# Mutating a minibinder against a maltose/galactoside acetyltransferase domain

The target is a maltose/galactoside acetyltransferase domain-containing protein from leotiomyceta.

Target sequence: MALSENKQRMLRGELYHAFTPELIAERDRCAQALKRYNSASAGEVSRRRQVELWRDVLGDKTPLPPQKDTQEEDDRLFASEPIILTPIVIDYGTNVRVASGAFINFNCTILDTCLVTIGARTLIGPNVSLYSGTHPLDPELRNGTQGPEMGKEIHVGEDCWIGGNVVVLPGVRLGRGCVVGAGSVVTKDVPDFHVAAGNPARVIRRIETRMDPEQSRTSEEAQKEGAEKAMGEMKEAN

Starting binder sequence: MTREEAEEFLRFLEERFEILFQKRTFDEAADILADPEKMEERLERGDFVGFTRSQVLANIAEFLEEKAEEE

Predicted starting complex, target first:
Amino acid sequence: MALSENKQRMLRGELYHAFTPELIAERDRCAQALKRYNSASAGEVSRRRQVELWRDVLGDKTPLPPQKDTQEEDDRLFASEPIILTPIVIDYGTNVRVASGAFINFNCTILDTCLVTIGARTLIGPNVSLYSGTHPLDPELRNGTQGPEMGKEIHVGEDCWIGGNVVVLPGVRLGRGCVVGAGSVVTKDVPDFHVAAGNPARVIRRIETRMDPEQSRTSEEAQKEGAEKAMGEMKEAN
Amino acid sequence: MTREEAEEFLRFLEERFEILFQKRTFDEAADILADPEKMEERLERGDFVGFTRSQVLANIAEFLEEKAEEE
Repeated sequence: MALSENKQRMLRGELYHAFTPELIAERDRCAQALKRYNSASAGEVSRRRQVELWRDVLGDKTPLPPQKDTQEEDDRLFASEPIILTPIVIDYGTNVRVASGAFINFNCTILDTCLVTIGARTLIGPNVSLYSGTHPLDPELRNGTQGPEMGKEIHVGEDCWIGGNVVVLPGVRLGRGCVVGAGSVVTKDVPDFHVAAGNPARVIRRIETRMDPEQSRTSEEAQKEGAEKAMGEMKEAN
Repeated sequence: MTREEAEEFLRFLEERFEILFQKRTFDEAADILADPEKMEERLERGDFVGFTRSQVLANIAEFLEEKAEEE
């Protein structure tokens, strides 16, 4: 990595300074890429072009597959690419990963000071904010734009449903298959296959699903071979 | 792949994509890579730390090619 010490501190979640020429230039790059991406209208550009512009936001230089002879064939090359509705605002772009089949609705804000991942097939409602960056609580250290900042990674698991107007704070991990109720402020991890809601969000209940290995395997645990509906359940399930 | 090779691959991804995995994320990802059954499951689900199946496979291929050129 040819990264400055200041940027390495940023990525590690240590105190760093955000208004250095290097980091200003990186945010400017992302802002320009976002301007192009957010200006592209659905129906006016090909799916290939949308993916190209999105990858420019991420700083992802991986070549796209060779273009196919027909638009229909070419569109199929990108069938699993995430769908991200505009506008979207991202600080750096390079620290965001969005996996196959994810859908992000309007007006998402991602402060990707540290790595922010959004898992496969996750649905994100409108006006969701993912804040991996934060500031010191001590106002003397914080010192406006002259003081240091820091962050922690955010990881949204696969198969989640994040309601509109949710705010996710630094360091939070949203487990596989979880649901976060609209308007929530998520300050702590949400376990796999649970519903959380509120400000601060609290876990409300477990989601019943065969996707959850714990529920599919009554115990020897949980449900396993051998005993299913047992499931039914009743007596051993779970 | 061995745990040591998994860690080398994650550093390869960090350099290639200009990202950095913090400790918890790095350790969890390495555990998955080092366990063939976990790795196959995650590739089937289409998500490895936000990378798609095709991204992971392509980058593993490049990593192995680069490693083979070491002498």

All structures and binding effects here are computed, so they are plausible estimates rather than measurements.

## 1. What does Q22R do in the loop after the binder's first helix?

Prediction: Q22R scores below the starting design, which remains the baseline. Glutamine hydrogen-bonds to the backbone of target L11 and lies against target R12 and E153. Arginine keeps the latter contacts but bonds to the R12 backbone instead. Elsewhere, some contacts form, while binder R24 loses its salt bridge to target D189 and binder R45 leaves target R176. A long, positive side chain may sit poorly beside target R12.

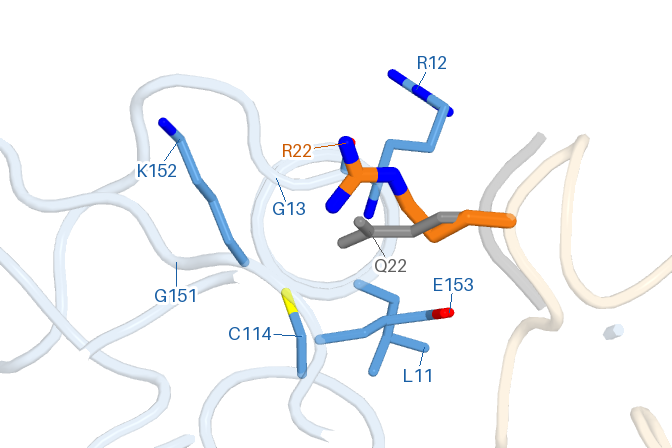
Q22R near target L11, R12 and E153, with the old side chain gray, the new one orange and target residues blue. Here and below, any dashes link polar atoms that lie close in one sampled model; only those that persist from model to model count as bonds in the text.

## 2. How does L20A, in the same loop, affect binding?

Prediction: Predicted binding is stronger, and L20A enters the baseline. Alanine rests against target L11 just as leucine does, so this contact does not require a large side chain. The smaller residue may let the loop settle more easily. The contacts themselves do not explain the gain, since the only other change is a lost hydrogen bond from binder D47 to the backbone of target A120.

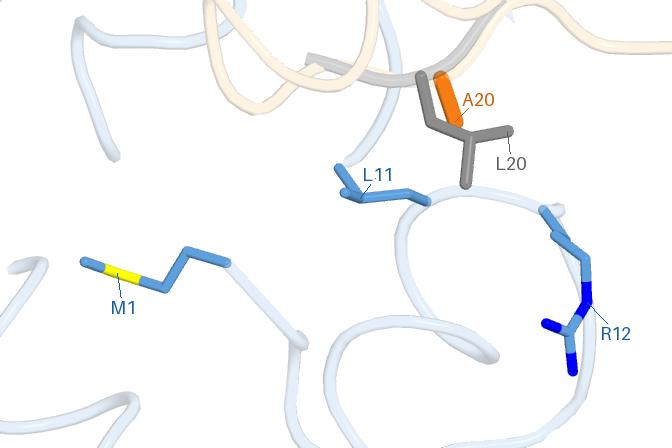
L20A beside target M1, L11 and R12.

## 3. What happens when E18N removes a charge from this loop?

Prediction: Predicted affinity is lower, so E18 stays. Both side chains only graze the target around K7, L11 and N95, and no firm contact is lost. One possible explanation is that the negative glutamate is drawn toward target K7, an attraction that neutral asparagine cannot supply.

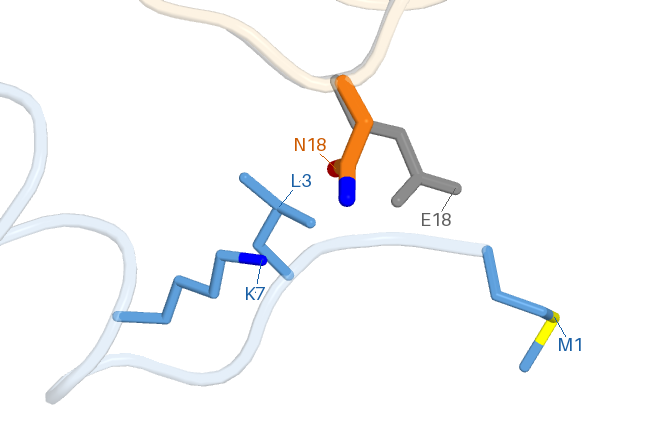
E18N near target M1, L3 and K7.

## 4. What is the effect of F51L, in the loop before helix 4?

Prediction: F51L is predicted to impair binding and is not kept. The binder's phenylalanine lies against R97, on a target strand, whereas leucine makes no lasting contact with the target. A flat aromatic ring is a good partner for arginine, and the shorter, branched leucine probably cannot replace it.

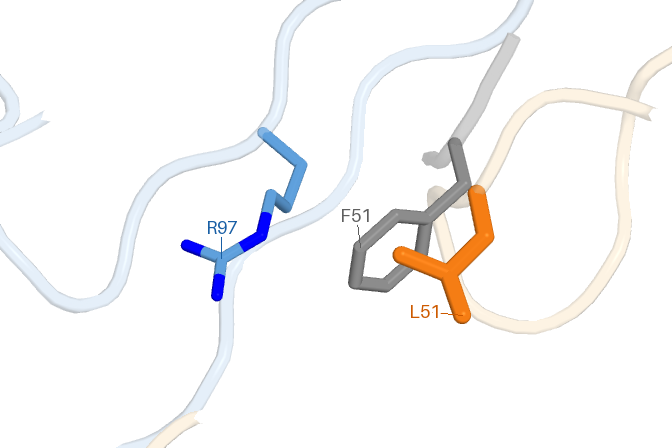
F51L and target R97.

## 5. How does R45K/S54Q/A58V fare in helices 3 and 4?

Prediction: The variant scores above the baseline, and all three mutations carry forward. Binder K45 preserves arginine's salt bridge to target E158 and backbone hydrogen bond to target R121, but now nestles against E158 rather than the positive R176.

In helix 4, neither S54 nor A58 holds a lasting target contact. Q54 hydrogen-bonds to target R55 and the P63 backbone and lies against P65, while V58 meets target T62 and P63. Binder F17 and I19 also pick up contacts with target D60 and N95, respectively. The larger helix 4 side chains plausibly extend the interface, but no single mutation can be credited.

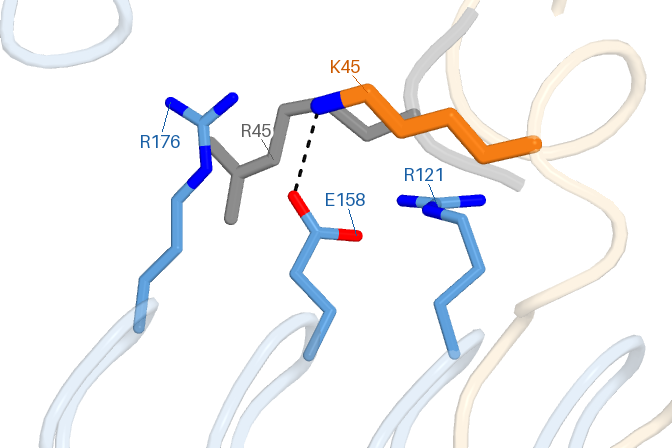
R45K, one of the three mutations, with target R121, E158 and R176.

## 6. What follows from Q54E, which swaps an amide for an acid?

Prediction: Predicted binding is much weaker, and the baseline keeps Q54. Glutamate loses the contacts with target R55, P63 and P65. Binder F17, G46 and Q55 also lose contacts, with target R97, S100 and R55, respectively. The target's nearby arginine might seem to invite an acid, but glutamate cannot donate a hydrogen bond to a backbone carbonyl. That ability is probably what suits glutamine to target P63.

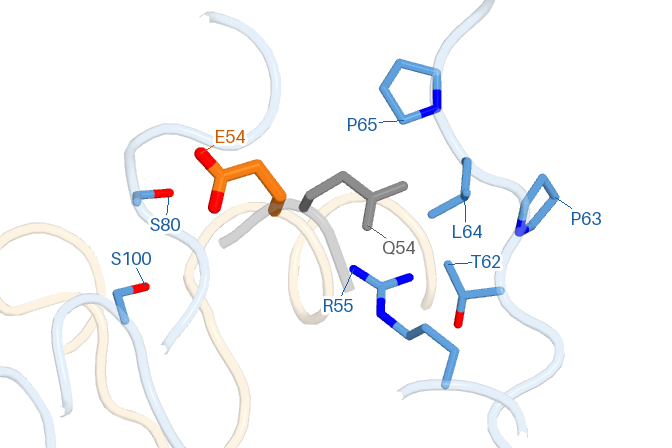
Q54E among target R55, P63, P65 and their neighbors.

## 7. What does K23P do at the start of helix 2?

Prediction: Predicted binding is improved, and K23P joins the baseline. Neither lysine nor proline is in steady contact with the target, but neighboring binder Q22 gains a hydrogen bond to the backbone of target R12. Proline often fits the first turn of a helix, and its rigidity may help hold the preceding loop in place.

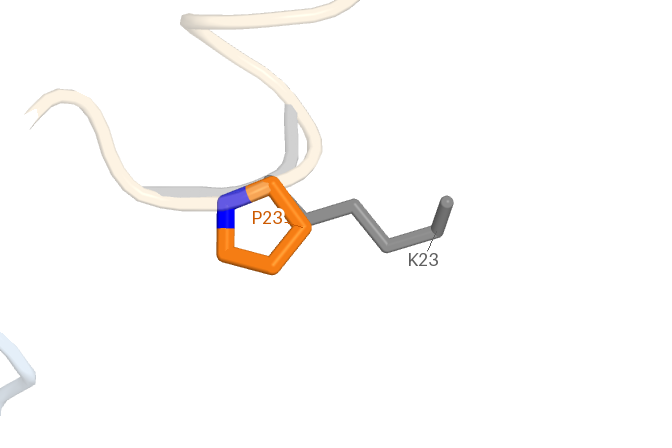
K23P, with no target residue close enough to be drawn.

## 8. What comes of shortening three side chains with E18G/Q22S/I32A?

Prediction: The variant scores far below the baseline and is set aside. By now, binder E18 forms a salt bridge with target K7 and touches L3, and glycine gives up both. S22 hydrogen-bonds to target E153 but lacks glutamine's bonds to the L11 and R12 backbones. Binder position 32 has no lasting target contact with either residue.

Farther off, binder T25 loses its hydrogen bond to target H155, and binder R42 its salt bridge to target E158. The lost loop contacts are a likely cause, though the three effects cannot be separated.

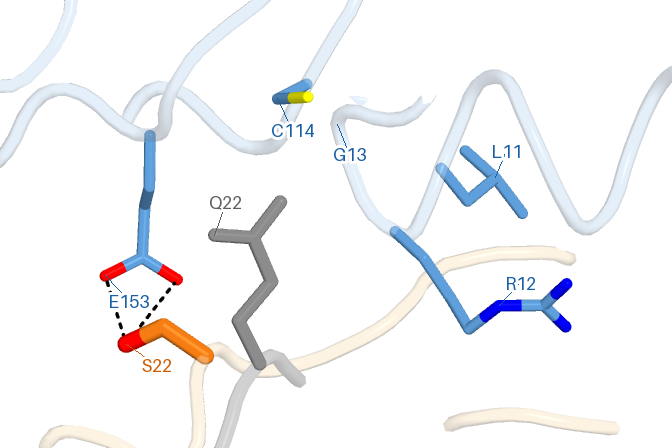
Q22S, one of the three mutations, near target L11, R12 and E153.

## 9. How does V49L, in the loop after helix 3, compare?

Prediction: Predicted affinity is lower with leucine, so V49 remains. Valine only brushes target R97, L115 and T117, and leucine brushes just R97 and T117. The added bulk brings no firmer contact. These faint interactions say little about the drop, although valine's compact shape may suit the loop better.

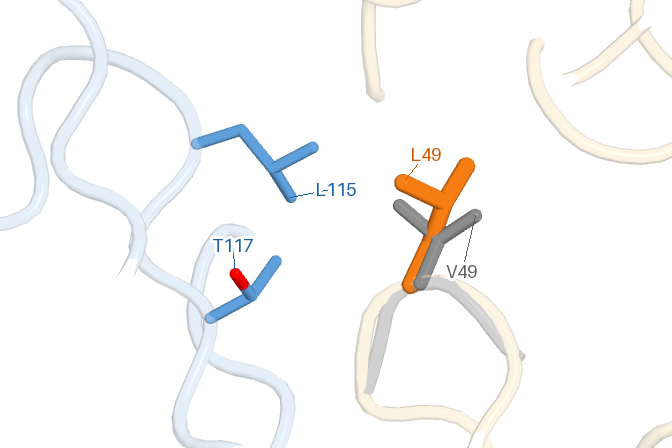
V49L near target L115 and T117.

## 10. What is the result of T2S at the binder's N-terminus?

Prediction: Predicted binding is essentially unchanged, and the baseline keeps T2. Neither residue has a lasting contact with the target, and both carry a hydroxyl group, so a neutral outcome is unsurprising.

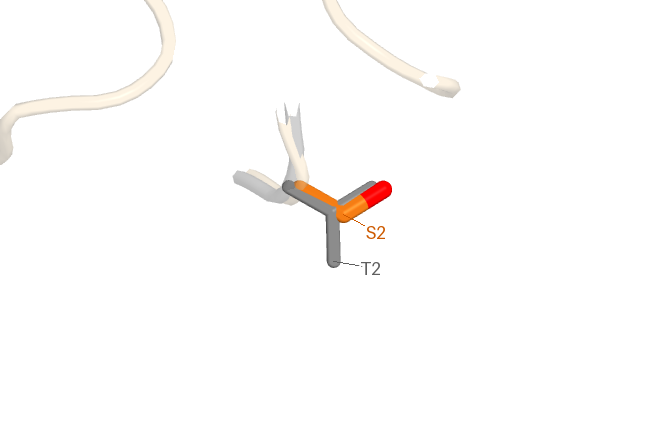
T2S, with no target residue near enough to be shown.

## 11. What does the hydrophobic swap E15L do in helix 1?

Prediction: E15L scores about level with the baseline and is not adopted. Glutamate and leucine alike make only glancing contact with target M1. The position seems too peripheral for this change in chemistry to matter.

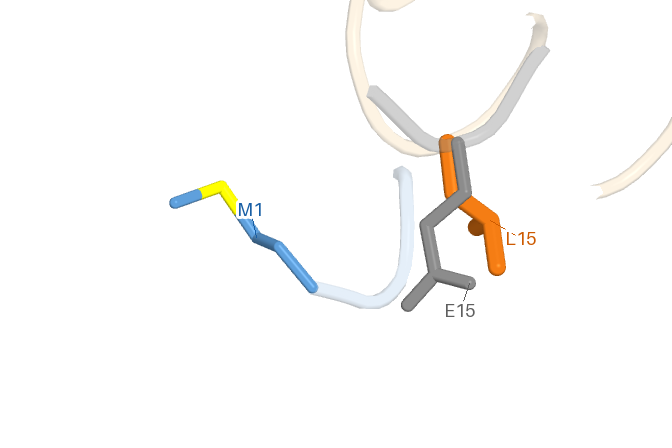
E15L beside target M1.

## 12. What happens when G46L adds a side chain just after helix 3?

Prediction: Predicted binding is sharply reduced, so G46 stays. The binder's glycine hydrogen-bonds through its backbone to target S100. Leucine touches S100 but loses this bonding. Binder I19 gains a contact with target L115, while binder Q22 and T25 lose hydrogen bonds to target R12 and H155. Glycine probably permits a close approach or a loop conformation that leucine obstructs.

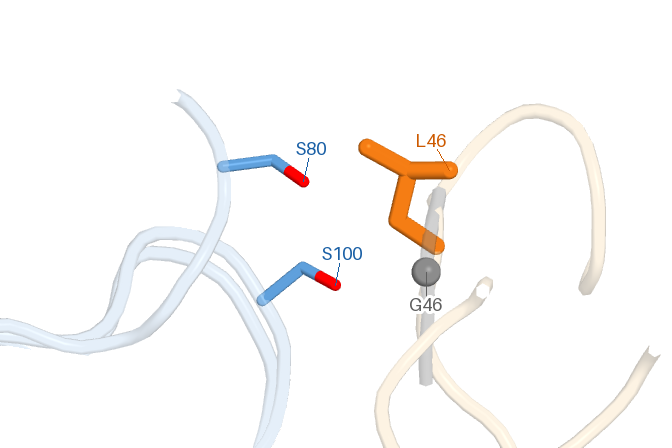
G46L with target S80 and S100.

## 13. How does F17L, in helix 1, affect the design?

Prediction: F17L scores below the baseline, which retains F17. Phenylalanine spans target D60 and R97, while leucine reaches only D60. Binder I19 also parts from target N95, and binder V58 from target P63. As at binder position 51, replacing a ring with leucine removes a contact with target R97, suggesting that this arginine favors aromatic neighbors.

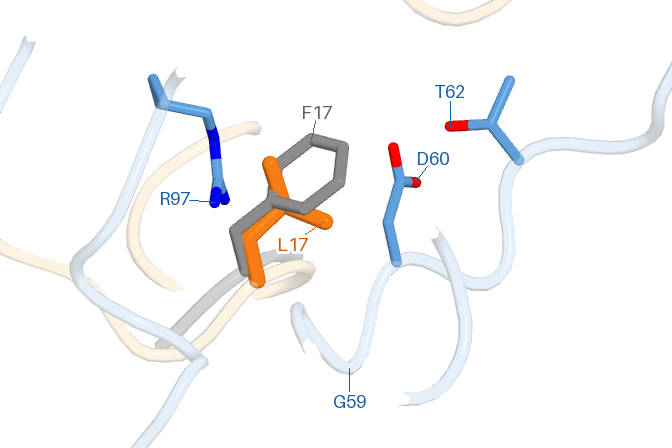
F17L near target D60, T62 and R97.

## 14. What is the effect of R16Q, one position earlier?

Prediction: Predicted affinity is far lower, and R16 is kept. The binder's arginine only skims target K61 and P63, and glutamine has no lasting target contact. Binder Q55 also loses its contact with target R55. These small changes do not account for so large a drop. R16 may support the binder's own fold or contribute a useful charge.

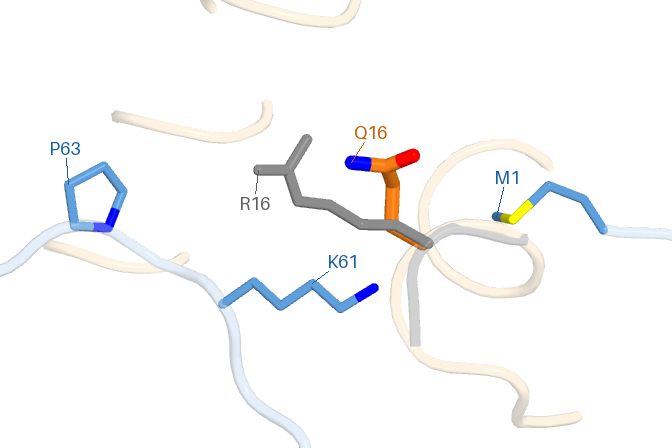
R16Q near target M1, K61 and P63.

## 15. How does E18G/Q22S/Q54S fare across the loop and helix 4?

Prediction: This combination is predicted to impair binding severely, and the baseline stands. Binder G18 again gives up target K7 and L3, and S22 bonds to target E153 without reaching L11 or R12. Binder S54 only grazes target R55 and E81, losing glutamine's hydrogen bonds and its contact with P65. Binder V58 also leaves target P63. Both variants containing E18G/Q22S score far below the baseline, which casts suspicion on that pair without isolating either mutation.

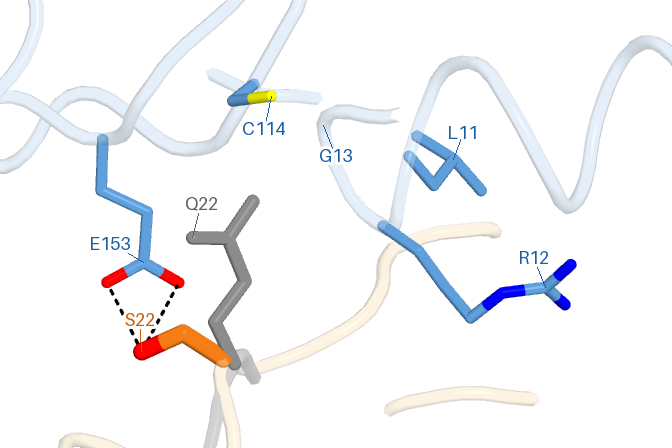
Q22S, shown from this triple mutant, with target L11, R12 and E153.

## What does this target want from a binder?

The best design carries L20A/K23P/R45K/S54Q/A58V. It scores far above the starting design, and its interface is predicted with confidence.

Final binder sequence: MTREEAEEFLRFLEERFEIAFQPRTFDEAADILADPEKMEERLEKGDFVGFTRQQVLVNIAEFLEEKAEEE

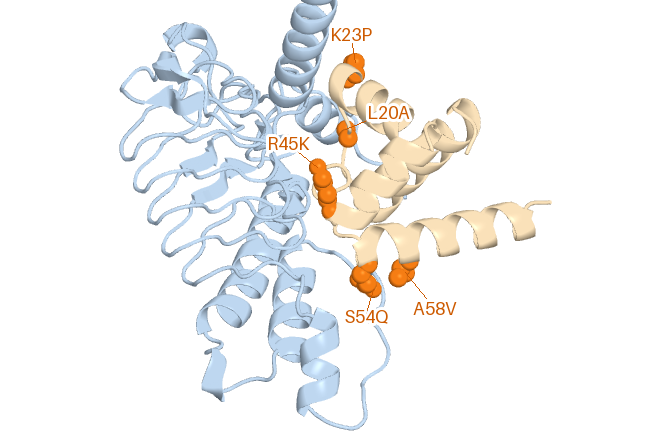
The final complex, with the target pale blue, the binder pale orange and side chains that differ from the start as orange spheres.

The predictions favor aromatic rings at binder positions 17 and 51, against target R97, and glycine at 46, whose backbone pairs with target S100. They favor glutamine at 22 and 54, where a long, neutral amide can hydrogen-bond to the target backbone at L11 and R12, and at P63, respectively. In the binder's first loop, they prefer glutamate at 18 near target K7 and alanine at 20 against target L11, followed by proline at 23 to start helix 2.

Binder K45, at target E158, and V58, at target T62 and P63, belong to the favored design but are not tested alone. Binder T25, bonded to target E153, H155 and R173, and E28, paired with R173, also support the modelled interface and are never varied.

The predictions disfavor arginine at binder position 22, glutamate at 54, asparagine at 18, leucine at 17, 46, 49 or 51, and shortening E18 and Q22 together. They also favor keeping R16 despite its faint contacts, while the swaps tried at 2 and 15 make little difference.